Scientist: The target is a bacterial thioredoxin: MAKEFTDSEMDNLLAQESLIVIDFWAEWCGPCKKLSPVIDELAEEYDGVVDIRKCDVEENVEVASKFGVMAIPTIVLVKGGKEITRRTGTIKKDQLKSLIEENK

The starting design is a 67-residue minibinder: QAEEELRRAAPELDPDAYRYLLRLVRRHPRWRIVLEEEEDEDGEPYYRLLFFEGGRLVSDIYVRRRR

Here is the predicted structure of the unmutated complex.
């Protein structure tokens, strides 16, 4: 199960050099909830290689603001503390996996 | 404009979604909103809010329909 990306942990997580994948979601977003199990599967598959996390935009306003998240769902890839790419809207597991492989 | 369009849709939106969207449109007063009813692959209905700036799609946000 994917860990959370929270306001309180943001500075520590962004200090990592390796790839972090952030799934921005909200309870009221139906497609976000359908994406959630895909994120959990990938978090397990990439355990120890890529840090894959979920960020509830209702509870983590500072993280959402930092990344300028304006679309939900949004997947943001961060490496070395900097956003390197993002995808908005729905995404299939294979598409997300390809995106991760290109950037790990 | 965007805030007024959102306010008209408010009765059909989840209250938490409305609050989030209101913060967003207040930061982007020139945006226009188009609301579409869509279904996912399982046939579950959702609202998709499309946000335009100068005719260019700049955001889309998916919200479950309020009952």
């Amino acid at each position: 199960m994917a860990k959370e990306f929270t306001d309180s942990e943001m500075d520590n997580l962004l200090a990592q050099e390796s790839l972090i994948v952030i799934d921005f979601w909200a309870e009221w977003c139906g497609p976000c909830k359908k994406l959630s199990p895909v994120i959990d599967e990938l978090a397990e598959e990439y355990d120890g290689v890529v840090d894959i996390r979920k960020c509830d935009v209702e509870e983590n306003v500072e993280v959402a603001s930092k990344f300028g998240v304006m679309a939900i769902p949004t997947i943001v890839l961060v490496k070395g503390g900097k956003e390197i790419t993002r995808r908005t809207g729905t995404i299939k597991k294979d598409q997300l996996k390809s995106l991760i492989e290109e950037n790990k | 404009q965007a805030e007024e369009e959102l306010r008209r849709a408010a009765p059909e939106l989840d209250p938490d979604a409305y609050r989030y969207l209101l913060r967003l449109v207040r930061r982007h007063p020139r945006w226009r909103i188009v609301l579409e009813e869509e279904e996912d692959e399982d046939g579950e209905p959702y609202y998709r809010l499309l946000f335009f700036e100068g005719g260019r799609l700049v955001s889309d946000i998916y919200v479950r329909r309020r009952r």

Which part of the target is the site?

Colleague: The surface around Trp28, Cys29 and Pro31, with loop residues Val57, Glu58, Val69 to Pro73, and the charged Glu27, Lys34 and Lys92. Every structure and outcome here is computed, and none comes from an assay. The starting design has no reliably predicted placement on the target.

Scientist: Do Asp14Glu and Arg64His, both in binder loops, disrupt association with the target?

Colleague: No, predicted association is essentially unaffected. Lengthening one acid and swapping arginine for a mostly neutral ring still leaves the binder without a definite position, so neither change is kept.

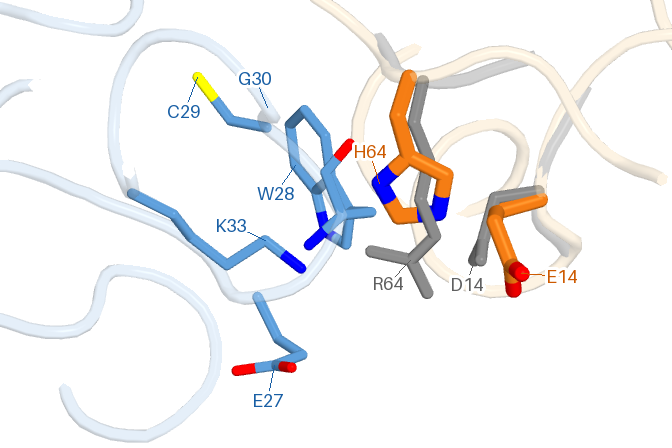
Arg64His and Asp14Glu, shown with target Glu27, Trp28, Cys29, Gly30 and Lys33, with old side chains gray, new ones orange and target residues blue. Here and below, any dashes link polar atoms that lie close in one sampled model; the text goes by what most predictions agree on, which may be fewer bonds.

Scientist: Were the binder to carry Val63Ala, in its third strand, how would it fare?

Colleague: Likely on par with the starting design. Trimming valine to a methyl group does not settle the binder into place, and the starting sequence stands.

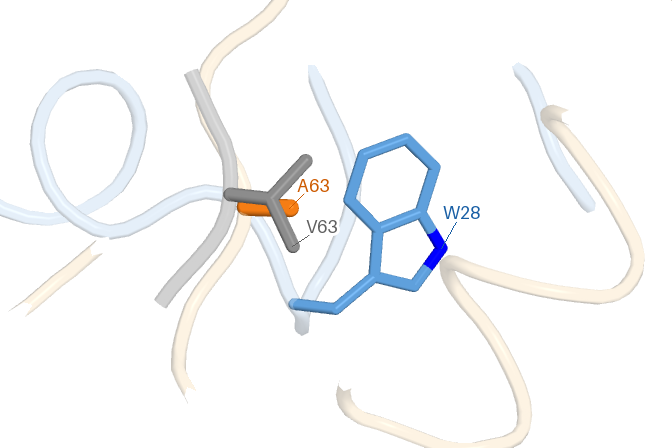
Val63Ala, shown with target Trp28.

Scientist: True or false: Val63Ala with Ile33Met and Leu35Met, in the first strand, would outperform the starting design.

Colleague: True, it is predicted to, and this becomes the best design so far. The binder now has a defined position, with Ala63 against target Trp28. Neither methionine touches the target consistently, so they may act through the binder's own packing. Alanine alone is not enough, but we cannot tell which of the changes are needed.

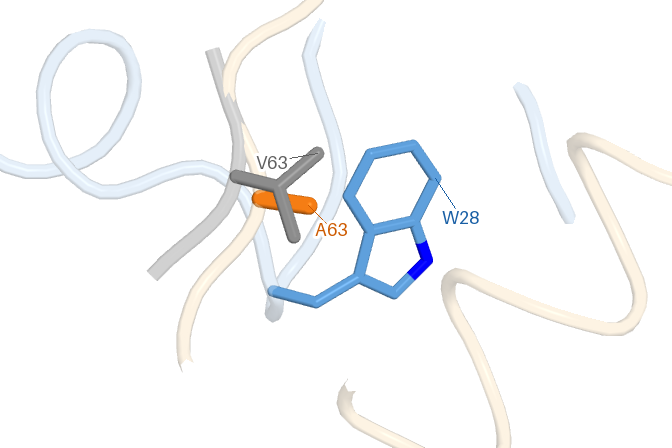
Val63Ala, shown with target Trp28.

Scientist: If Ser59Gly were made in the third strand, would you call the result a stronger or weaker binder?

Colleague: Stronger, by prediction, and it is kept. Ser59 rests on target Met70 and hydrogen-bonds to its backbone, whereas glycine only grazes it. However, binder Ile61 gains contact with Met70. Removing the side chain may let the strand settle in a way that outweighs the lost bond.

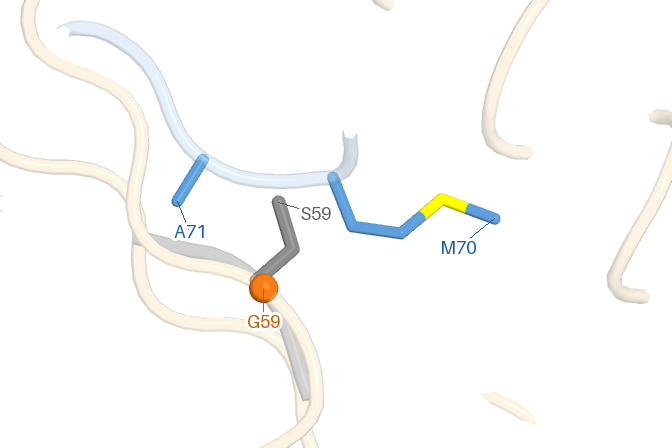
Ser59Gly, shown with target Met70 and Ala71.

Scientist: Does Leu24Met, in the second helix, disrupt association?

Colleague: No, predicted association is promoted, so it carries forward. Leucine hardly reaches target Met70, while the longer, flexible methionine lies against it. That nonpolar contact plausibly helps, although binder Ile61 loses its own contact with Met70.

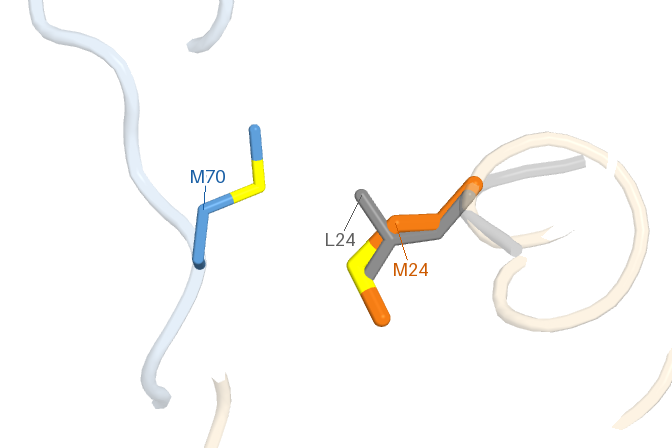
Leu24Met, shown with target Met70.

Scientist: How would Trp31Leu, in a binder loop, fare against the best design so far?

Colleague: Likely on par, so Trp31 stays. Both side chains meet target Met70, and with leucine, binder Ile61 touches it again. A smaller hydrophobic group seems sufficient here.

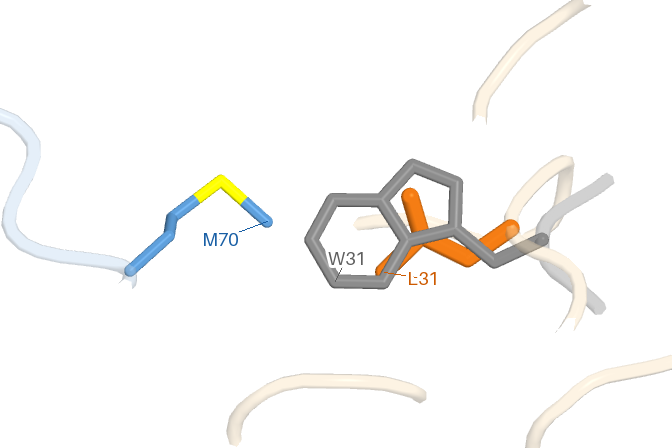
Trp31Leu, shown with target Met70.

Scientist: True or false: Leu57Gln, in the third strand, would outperform the best design so far.

Colleague: False, the two are predicted to tie, and it is not kept. Neither the greasy leucine nor the polar glutamine makes lasting contact with the target.

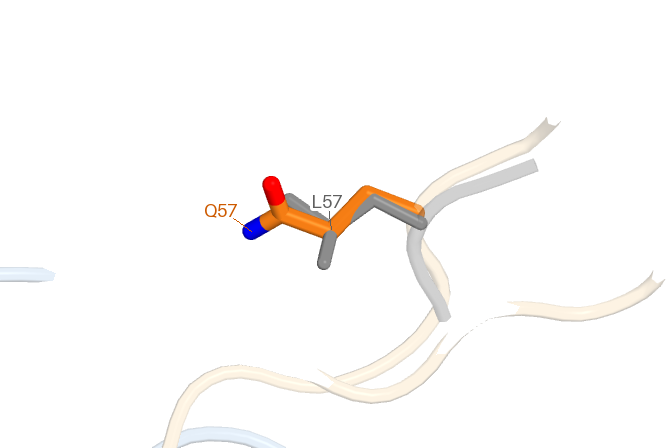
Leu57Gln, with no target residue close enough to draw.

Scientist: With Asp40Arg in the first strand, Gly59Tyr in the third and Arg64Trp in the loop after it, is the binder stronger or weaker?

Colleague: Much weaker in the prediction, so all are dropped. The binder shifts on the target. Asp40 lies against target Lys34, but Arg40 pairs with target Glu58 instead, and Tyr59 meets target Gly89. Arg64 hydrogen-bonds to the backbones of target Glu27 and Trp28; Trp64 gives those up, touching Trp28, Met70 and Ile72 and bonding to Met70's backbone.

Binder Met24 loses its packing against Met70, and binder Asp60 its backbone bond there. The new contacts, and relief of some like-charge crowding, apparently cannot replace the old arrangement, though no single change can be blamed.

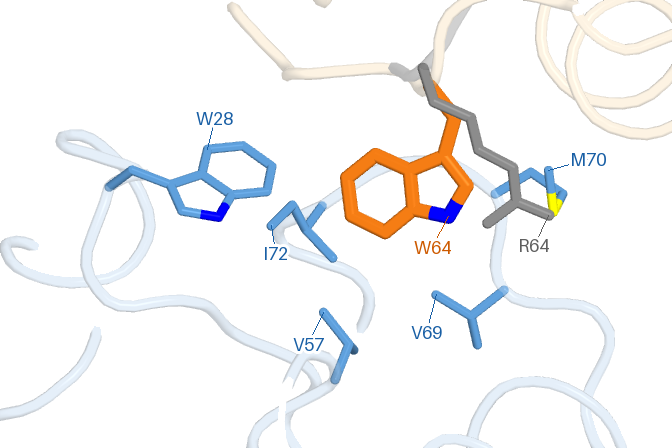
Arg64Trp, with the old binder laid onto the new pose, shown with target Trp28, Val57, Val69, Met70 and Ile72.

Scientist: Do Asp14Asn, in a loop, and Ile61Val, in the third strand, disrupt association?

Colleague: Yes, predicted association is severely disrupted, and neither is kept. Beforehand, Asp14 touches target Trp28, and Ile61 sits against Trp28, Ala71 and Ile72. Afterwards the binder cannot be placed reliably. Losing a charge or a methyl group beside Trp28 could matter, but this variant does not separate them.

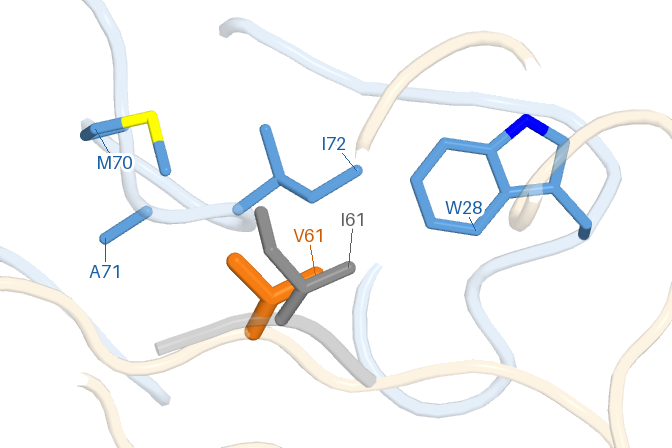
Ile61Val, shown with target Trp28, Met70, Ala71 and Ile72.

Scientist: Were the binder to carry Asp42Asn, in a loop, together with Ala63Ile, how would it fare?

Colleague: Likely far worse, so both are discarded. Asp42 has no consistent target contact at this stage, and Asn42 just brushes target Lys34. Ile63 meets target Trp28, as alanine does. The contacts leave the drop unexplained; crowding by the branched isoleucine and loss of negative charge near Lys34 are both possible.

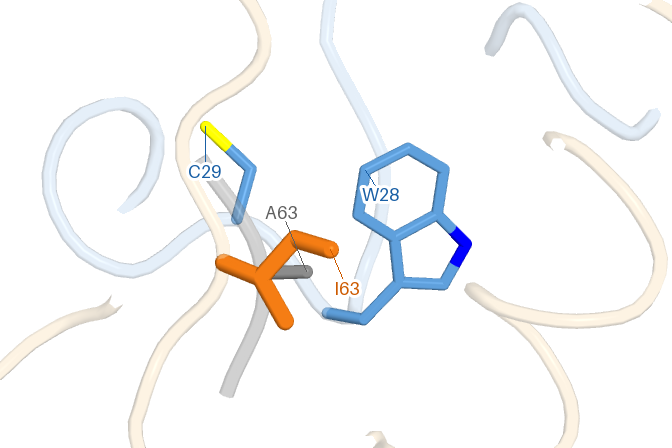
Ala63Ile, shown with target Trp28 and Cys29.

Scientist: True or false: Ala10Arg, in the first helix, would outperform the best design so far.

Colleague: False, the prediction is a tie, and Ala10 stays. Even the long, charged arginine finds no regular partner on the target.

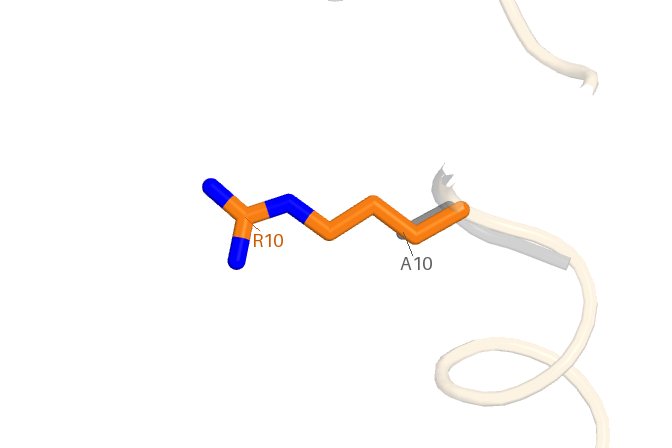
Ala10Arg, with no target residue close enough to draw.

Scientist: Would Asp16Ala in the second helix, plus Tyr62Glu in the third strand, make a stronger or weaker binder?

Colleague: A far weaker one, as modelled, so neither survives. Ala16 removes a negative charge near target Glu58 and touches target Trp28, which sounds helpful. Glu62 still meets target Pro31 and Pro73, as tyrosine does, and adds a backbone bond to target Ile72. Yet aromatic rings stack well on prolines, and a carboxylate is costly to bury against them. That may explain the loss, though the change at 16 could contribute.

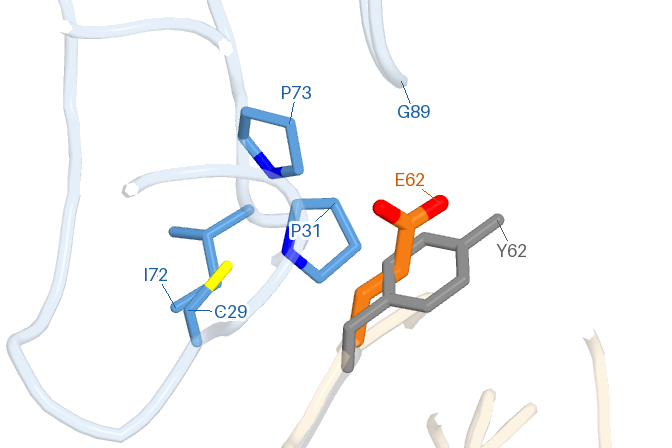
Tyr62Glu, shown with target Cys29, Pro31, Ile72, Pro73 and Gly89.

Scientist: Do Pro45Thr in the second strand and Asp60Ser in the third disrupt association?

Colleague: No, association is predicted to improve, and both join the best design so far. Position 45 has no persistent target contact either way. Ser60 keeps aspartate's backbone hydrogen bonds to target Met70 and Ile72, while binder Met24 loses its contact with Met70. No new contact accounts for the gain. Threonine may suit a strand better than proline, or an uncharged serine may sit more easily beside the nonpolar loop.

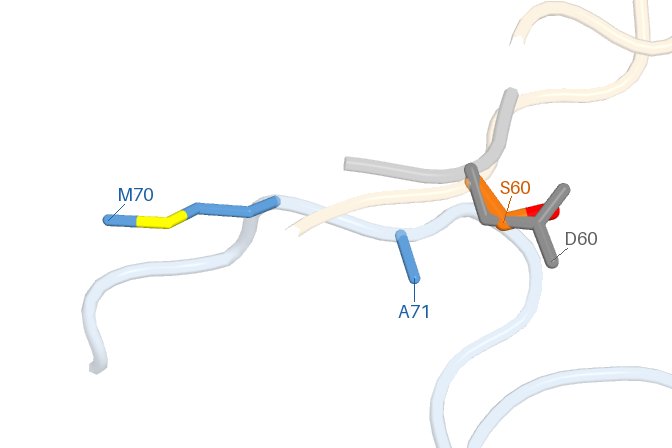
Asp60Ser, shown with target Met70 and Ala71.

Scientist: How would the binder fare with Gln1Arg at its N-terminus?

Colleague: Likely level with the best design so far, which stays unchanged. Neither residue engages the target steadily, so the added charge seems to have little to act on.

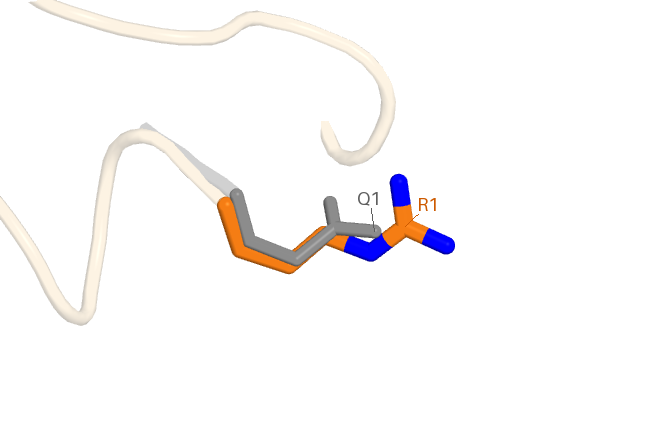
Gln1Arg, with no target residue close enough to draw.

Scientist: True or false: Ala17Thr, in the second helix, would outperform the best design so far.

Colleague: False, it is predicted to fall far short, and alanine stays. Ala17 sits against target Trp28, and with threonine the binder loses its defined position. This change is made alone, so it carries the blame. Threonine is larger, partly polar and less suited to helices, and it probably spoils a close fit against the tryptophan ring.

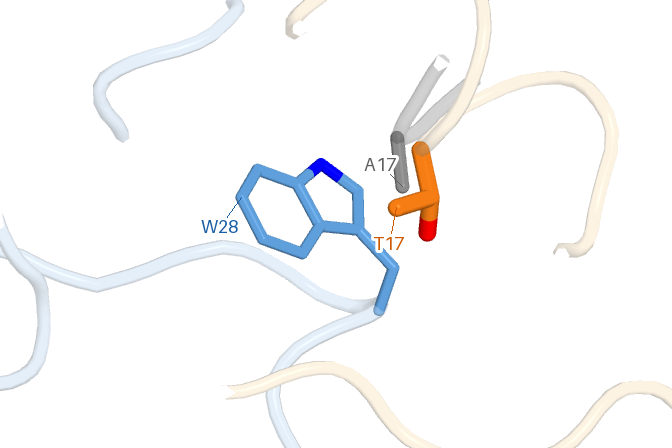
Ala17Thr, shown with target Trp28.

Scientist: If Arg27Ser, in the second helix, were paired with Ile61Val, would the binder be stronger or weaker?

Colleague: Neither; predicted binding is comparable, and the pair is not kept. Position 27 makes no sustained target contact with either residue. Val61 loses target Ala71 but holds Trp28 and Ile72. Valine's being tolerated here casts suspicion on Asp14Asn in the earlier pairing, although the rest of the binder now differs too.

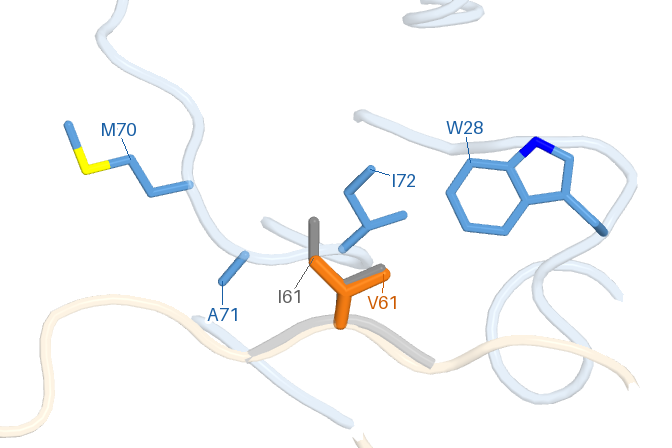
Ile61Val, shown with target Trp28, Met70, Ala71 and Ile72.

Scientist: Do Asp16Thr, Arg27Lys and Arg64Lys disrupt association?

Colleague: Yes, the predicted disruption is large, and all are dropped. Thr16 removes the charge near target Glu58 and touches target Trp28, while Lys27 makes no steady contact. Binder Tyr20 and Arg23 gain contacts with Glu58, the latter a salt bridge. Lys64 keeps arginine's packing and backbone bond with Trp28 but loses the hydrogen bond to target Glu27's backbone, which arginine's broad guanidinium group may make more readily.

That loss is one candidate. Another is Asp16, since both variants replacing it fare much worse, though always alongside other changes.

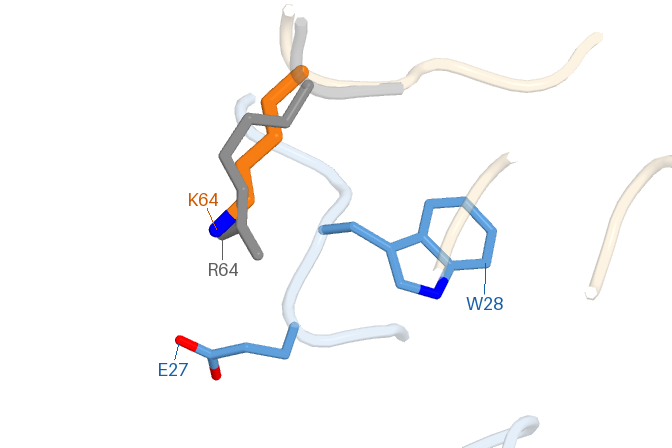
Arg64Lys, shown with target Glu27 and Trp28.

Scientist: Were the binder to carry Glu38Val in the first strand, Leu57Gln in the third and Arg67Gln at the C-terminus, how would it fare?

Colleague: Likely better than the best design so far, and all three are kept. None has a stable target contact before or after, so the contacts offer no explanation. Valine's preference for strands might steady the fold. Leu57Gln alone makes little difference earlier, but the credit here cannot be assigned.

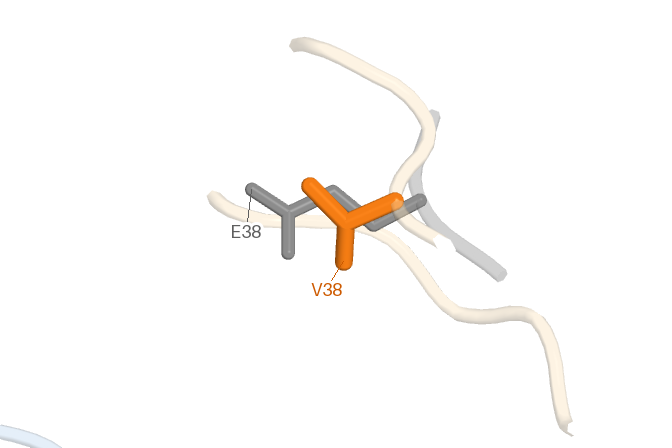
Glu38Val, with no target residue close enough to draw.

Scientist: Which design is best overall?

Colleague: That last variant, with a confidently modelled interface and far better predicted binding than the start: QAEEELRRAAPELDPDAYRYLLRMVRRHPRWRMVMEEVEDEDGETYYRLLFFEGGRQVGSIYARRRQ

It carries Leu24Met, Ile33Met, Leu35Met, Glu38Val, Pro45Thr, Leu57Gln, Ser59Gly, Asp60Ser, Val63Ala and Arg67Gln.

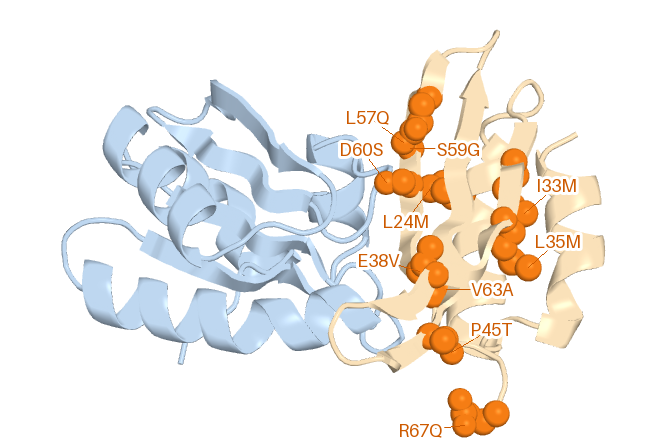
The whole final complex, with the target pale blue, the binder pale orange and side chains that differ from the start as orange spheres.

Scientist: So what does this target want from a binder?

Colleague: The predictions favor a close fit around target Trp28, supplied by binder Asp14, Ala17, Tyr20, Ile61, Ala63 and Arg64. They favor alanine at 17 and probably at 63, a branched hydrophobic residue at 61, and arginine at 64 reaching target Glu27's backbone.

They also favor a strand running along the target's loop, with binder Ser60 bonding backbone to backbone with Met70 and Ile72, Tyr62 doing so with Ile72, and glycine at 59. Binder Tyr62 covers target Pro31 and Pro73, Tyr46 also meets Pro31, and a hydrophobic residue at binder position 31 covers target Met70. Methionine at 24 helps when introduced, though its contact does not last. Around this core, binder Asp40, Asp42 and Glu44 form salt bridges with target Lys34, and Glu41 with target Lys92.

The clearest thing to avoid is threonine at 17. With less certainty, because the changes come in groups, the predictions disfavor bulk at 59 or 63, an acid at 62, replacing Arg64, and removing the acids at 14, 16, 40 or 42, even though Asp16 sits near a like charge.